The target is a bacterial protein of the PIN family, the putative toxin component of a toxin-antitoxin system. Its binding site is largely helical, with leucine and aromatic side chains lying among several glutamates.

The target sequence is: MGSVKVRSVVIDTNVLVSALLFGGVPGKLIPLWKGRMIRPKASKEIIDEYLRVLAYPKLQLSEEEINFLLYYEILPYFEIVRIKEGPTLVVKDPSDDKFIRCAQAAGARIIISGDQHLLKLSPYLKIQILSPSDFLAQQERA

The starting design, a minibinder of 82 residues, is: NDDIDETTEPGRARTQAHARMVIHRADRVRAKDPAAFEEVLAMLGLSSREALQQIEAKELMRRVRALGSFREMMAYLQSLLQ

Predicted complex (target, then binder):
Amino acid sequence: MGSVKVRSVVIDTNVLVSALLFGGVPGKLIPLWKGRMIRPKASKEIIDEYLRVLAYPKLQLSEEEINFLLYYEILPYFEIVRIKEGPTLVVKDPSDDKFIRCAQAAGARIIISGDQHLLKLSPYLKIQILSPSDFLAQQERA
Amino acid sequence: NDDIDETTEPGRARTQAHARMVIHRADRVRAKDPAAFEEVLAMLGLSSREALQQIEAKELMRRVRALGSFREMMAYLQSLLQ
Repeated sequence: MGSVKVRSVVIDTNVLVSALLFGGVPGKLIPLWKGRMIRPKASKEIIDEYLRVLAYPKLQLSEEEINFLLYYEILPYFEIVRIKEGPTLVVKDPSDDKFIRCAQAAGARIIISGDQHLLKLSPYLKIQILSPSDFLAQQERA
Repeated sequence: NDDIDETTEPGRARTQAHARMVIHRADRVRAKDPAAFEEVLAMLGLSSREALQQIEAKELMRRVRALGSFREMMAYLQSLLQ
């Protein structure tokens, strides 16, 4: 196989948290982004949501543990992109607009999500929205 | 001592976070002093850096705790960076 372009992806919050804290199928994404075989993209709004969910009291993570995940597992591998403001894109769940806006701003053609509201929008223009398992199967066929 | 109950969601999350912290600091040791890193692998019963990257978090932390504690392992690794 000749040179293969590394695909840019936007990773929804539940997939990111599952990958970092619970492993399983989402956990298989971590070697891919650490090995730079995929290029994760995020906006400030997405990073803020990652932190908010990691800080949920029921997870009982300390500030040290959360800061480690952010500064050593996420930020070194994720490209932070600027988002332009615009009208609501997803009427039923406006909170999901941030992932679509990030993918558009970053030129990413893939969103990795297990959220049925996002998955039902696929394809959204040129953006494919895939579950972690479907993405990993697609990545392996290359 | 910090006994983590890995049958609970918080216990599993903390075990995973601790394993990532151990692996990260061990990789820093490898970058500075590869011979010291080989001793770390031997202490953990691992044959290679690849094995360290692939080991399940629960099993890695079981081995770390068999040697002492998470905090003692982190302090030991830090001492190898100094």

All structures and binding outcomes described here are computed predictions, and none comes from an experiment.

The starting binder meets the target mainly through its first helix. Binder residues E9, R12, A13 and Q16 gather around target L21 and F22, while binder R14 and H18 engage target E65. Farther along, binder R20 reaches target A19, L20 and E73, and binder M21 and H24 lie against target F68. From the fifth helix, binder R71 pairs with target E64. Each new design is made from the best one so far, called the template, and is compared with it.

The change Q53E, in the binder's third helix, is predicted to destabilize the complex. Neither the glutamine nor the glutamate keeps up any contact with the target, so contacts do not explain the result. An added negative charge may be unwelcome on a binder approaching an acidic site, or it may affect the binder's own fold. The starting design remains the template.

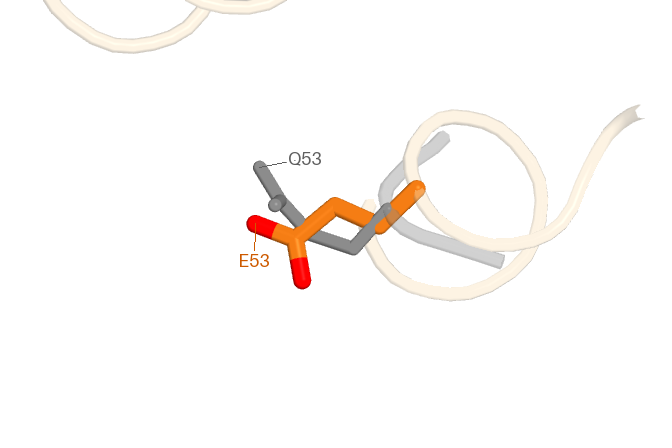
The binder's Q53E change has no target residue near enough to be drawn; close-ups show the old side chain in gray, the new one in orange and target residues in blue. Here and below, any dashes link polar atoms that lie close in one sampled model; a bond that most other predictions lack is treated as absent in the text.

R71M, in the fifth helix, is expected to reduce affinity sharply. The arginine forms a salt bridge with target E64. Methionine is also long and flexible but has no charge to offer the carboxylate, and the altered binder cannot be placed reliably on the target. This suggests that the ion pair helps to fix the binder's orientation, and R71 stays.

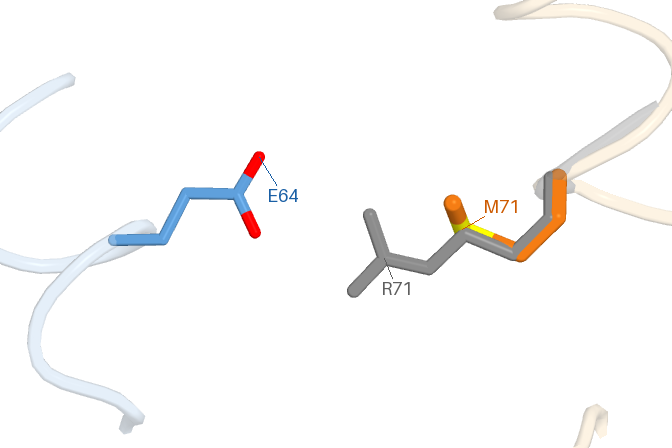
R71M is shown with target E64, the variant being superimposed on the template's pose.

Near the beginning of the first helix, E9W is predicted to destabilize the complex. The glutamate rests against target F22 and L59, whereas the tryptophan touches only F22. A large aromatic ring offers more nonpolar surface, but its rigid shape apparently cannot follow this part of the target as the flexible glutamate does. The template keeps E9.

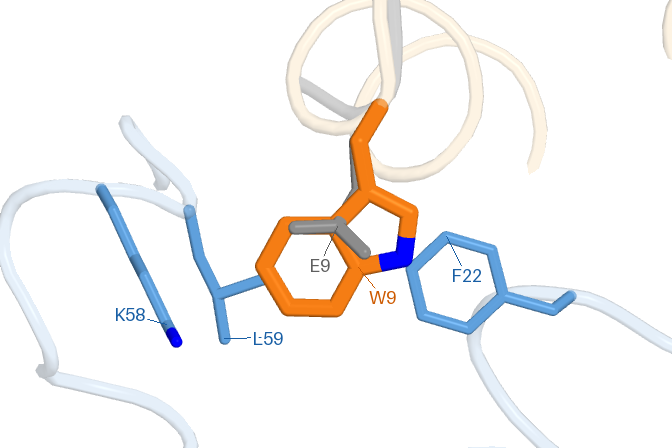
E9W is shown beside target F22, K58 and L59.

A large loss of affinity is expected from A13V, one turn along the same helix. The alanine's methyl group sits against target L21 and F22, and with valine no dependable bound arrangement emerges. The likely reason is crowding: where a helix passes close to its partner, even a small branched side chain can hold the surfaces apart. Alanine is retained.

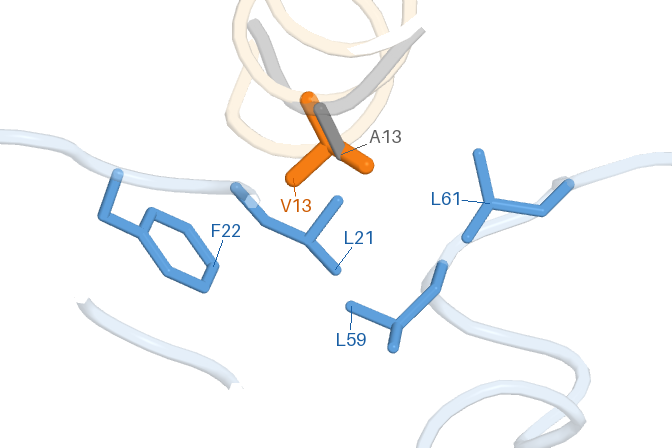
A13V appears among target L21, F22, L59 and L61.

The design carrying R71L is predicted to destabilize the complex greatly. Leucine cannot reproduce the arginine's salt bridge from the fifth helix to target E64, and the binder's position becomes uncertain. Methionine and leucine differ in shape yet fare alike, which points to the arginine's charge, perhaps together with its reach, as what matters. The change is discarded.

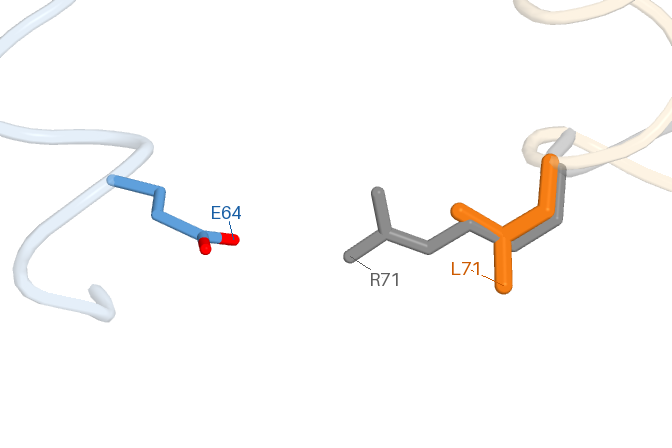
R71L is drawn next to target E64.

Q16N shortens a side chain of the first helix by one methylene group and is expected to reduce affinity markedly. The glutamine lies against target L21. Asparagine preserves that contact and adds a hydrogen bond to the L21 backbone, while binder R20 gains a contact with target I30. These gains do not account for the outcome. Asparagine's poorer fit to helical structure may contribute, and a new hydrogen bond need not repay the cost of taking its partners out of water. Q16 stays in the template.

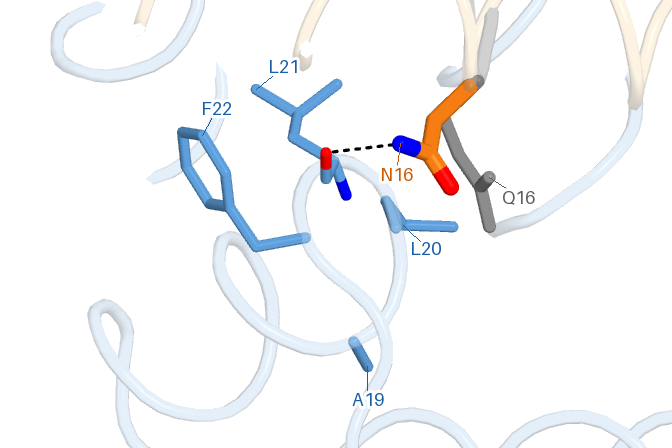
Q16N is shown with target A19, L20, L21 and F22.

With M21Y, later in the first helix, the prediction is a strongly destabilized complex. Methionine fits against target E64 and the ring of F68, but the tyrosine design has no trustworthy placement. An unbranched thioether can bend to fill an irregular space, and a flat, bulky phenol probably cannot fit the same one. The methionine is kept.

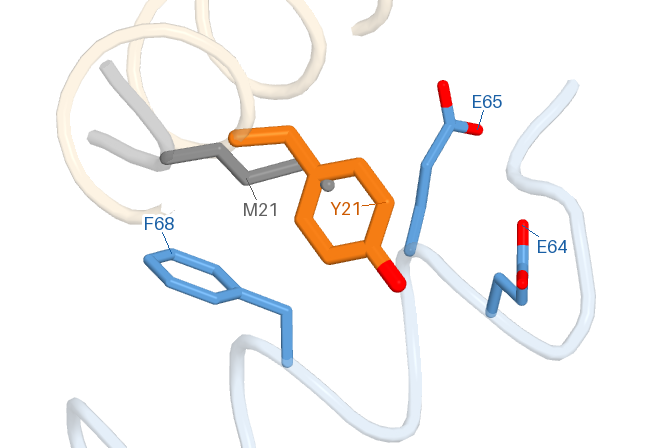
M21Y is seen alongside target E64, E65 and F68.

R14Y, also in the first helix, is expected to reduce affinity severely. The arginine makes a salt bridge with target E65, and once tyrosine replaces it the modelled complex is too uncertain to assign contacts. Because the change both removes a charge and introduces a ring, this design alone cannot tell which is responsible. The template is unchanged.

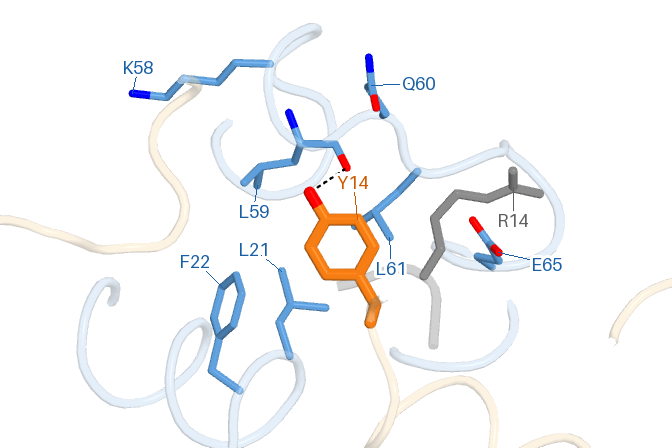
R14Y is shown with target L21, F22, K58 through L61, and E65.

Introducing a positive charge through Q16R is predicted to destabilize the complex substantially. The glutamine's contact with target L21 gives way to a poorly defined interface. Since the shorter asparagine and the longer arginine are both strongly disfavored, this first-helix position seems to suit a neutral side chain of about glutamine's length. Glutamine remains.

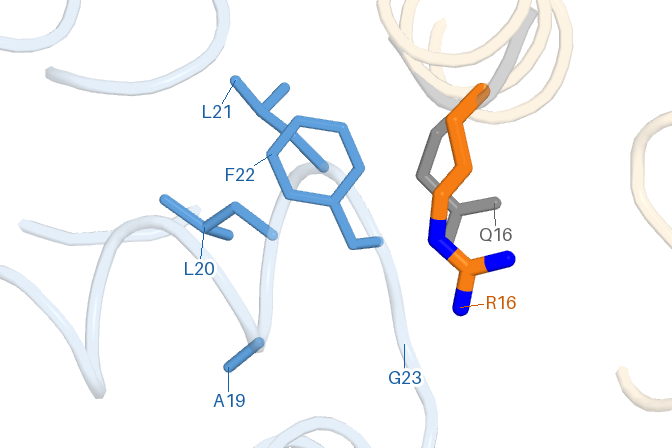
Q16R appears beside the target stretch from A19 to G23.

For R14H, a steep fall in affinity is expected. Histidine is shorter than arginine and mostly uncharged at neutral pH, making it a poor salt-bridge partner for target E65, and the design settles into no clear binding geometry. Like tyrosine, it puts a rigid ring near the backbone of the first helix, so shape is as plausible a cause as charge. The change is not adopted.

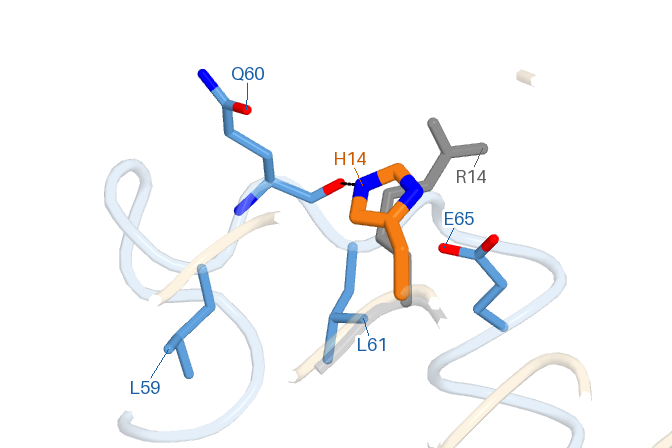
R14H is drawn with target L59, Q60, L61 and E65.

The charge reversal R14E is predicted to destabilize the complex heavily. A carboxylate takes the place of the group that pairs with target E65, and the binder can no longer be located with confidence. Repulsion between the two glutamates is a reasonable inference. The starting design is still the template.

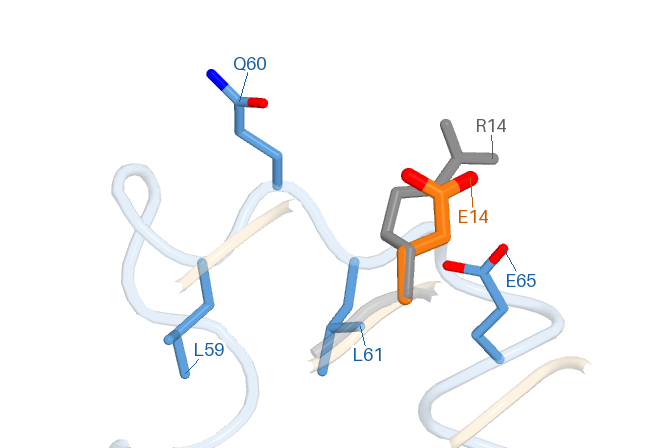
R14E is overlaid on the template's pose, with target L59, Q60, L61 and E65.

At the same position, R14I is expected to enhance affinity. The salt bridge to target E65 disappears, and the isoleucine instead rests on Q60 in a target loop. The ion pair is therefore dispensable in the model, and its loss alone cannot explain the tyrosine, histidine and glutamate results. A compact aliphatic group probably fits against the loop in a way that rings and an acid do not, while costing less than arginine to remove from water. This design becomes the template.

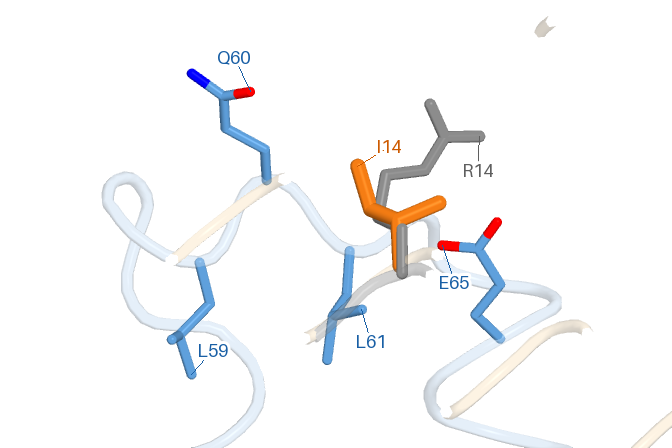
R14I is shown near target L59, Q60, L61 and E65.

Made on the template containing I14, M21V is predicted to destabilize the complex sharply. Here the methionine touches target E64, E65 and F68, whereas the valine design yields no credible bound structure. Valine is likely too short to span that surface. Taken with the tyrosine result, this suggests that position 21 depends on methionine's combination of reach and flexibility, and M21 is retained.

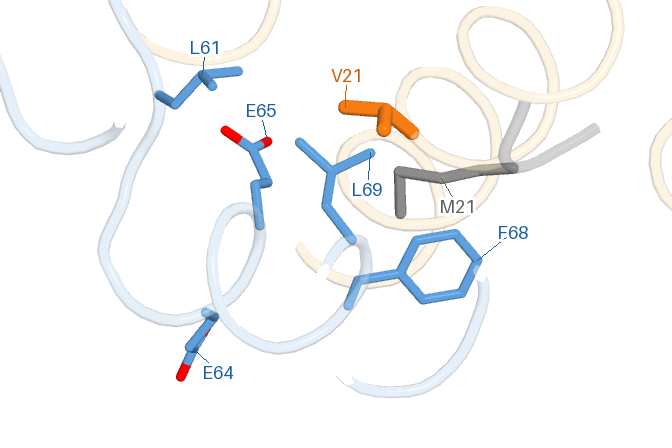
M21V appears among target L61, E64, E65, F68 and L69.

R20D, in the first helix, is expected to reduce affinity greatly. The arginine donates hydrogen bonds to the backbone of target A19 and L20, lies along L20 and E73, and forms a salt bridge with E73. Its one apparent liability is the nearby positive charge of target K34. Aspartate would relieve that repulsion, but it is short, cannot donate those hydrogen bonds and shares the charge of E73. These drawbacks presumably explain why its binding mode is unresolved. R20 stays.

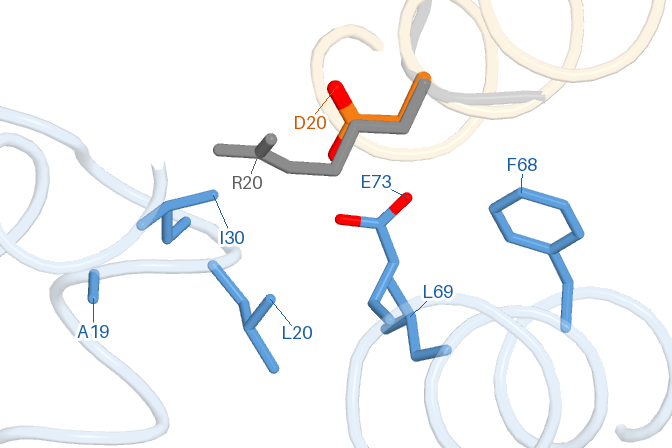
R20D is superimposed on the template's pose, with target A19, L20, I30, F68, L69 and E73.

The change A17V, midway along the binding face of the first helix, is predicted to stabilize the complex. Alanine touches only target E65, while valine keeps that contact and extends to L69. Elsewhere, binder R20 gains a contact with target F68, binder E9 loses target L59, and binder M21 loses target E65. The added methyl groups appear to fill spare room beside a hydrophobic residue, room that the same substitution at position 13 seems to lack. V17 joins I14 in the template.

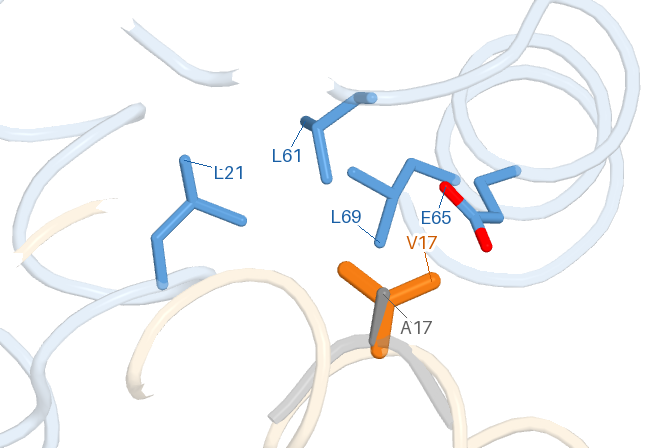
A17V is shown with target L21, L61, E65 and L69.

Enhanced affinity is expected from P10A, near the start of the first helix. Proline contacts target Q60, and alanine contacts both L59 and Q60. The neighboring binder residue E9 recovers its contact with target L59 and forms a salt bridge with K58, while binder R20 no longer lies close to the like charge of target K34. Removing the proline ring may let this end of the helix seat more closely, with effects that spread along the interface. The change is carried forward.

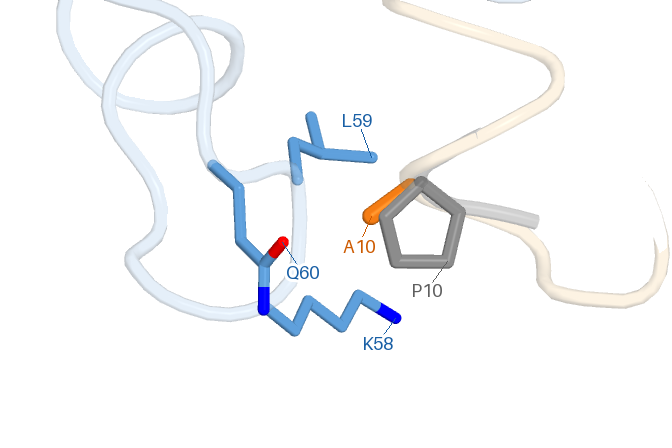
P10A is drawn beside target K58, L59 and Q60.

The best design overall combines P10A, R14I and A17V, and is predicted to form a far more stable complex than the starting design, with a confidently modelled interface.

Its sequence is: NDDIDETTEAGRAITQVHARMVIHRADRVRAKDPAAFEEVLAMLGLSSREALQQIEAKELMRRVRALGSFREMMAYLQSLLQ

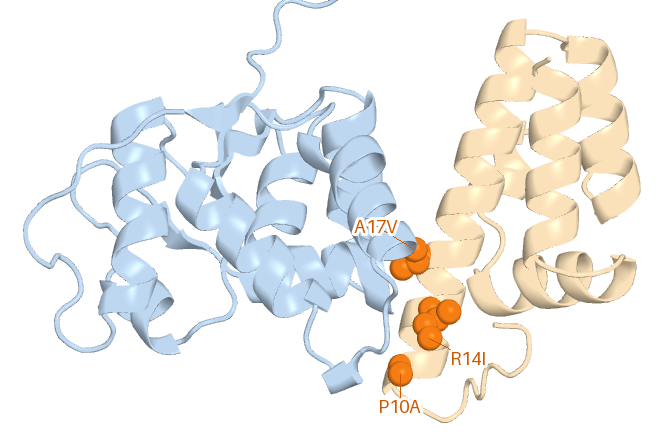
The whole final complex is shown with the target in pale blue, the binder in pale orange, and the side chains introduced by P10A, R14I and A17V as orange spheres.

Against this target, the predictions favor a binder whose first helix presents nonpolar side chains closely matched in size to the surface beneath them. They prefer alanine at position 10 against target L59 and Q60, alanine at 13 against target L21 and F22, isoleucine at 14 against target Q60, valine at 17 reaching target L69, and flexible methionine at 21 against target F68.

Among the polar residues, they favor arginine at 20 for target E73 and the backbone of A19 and L20, arginine at 71 for target E64, glutamate at 9 for target K58 and L59, and glutamine at 16 beside target L21. Binder H18, hydrogen-bonded to target E65, and binder H24, lying against target F68 and Y72, complete the modelled interface, although alternatives to them are untested. The predictions disfavor added bulk at 9 or 13, an aromatic ring or an acid at 14, asparagine or arginine at 16, a short or aromatic side chain at 21, an acid at 20 or 53, and a nonpolar replacement at 71.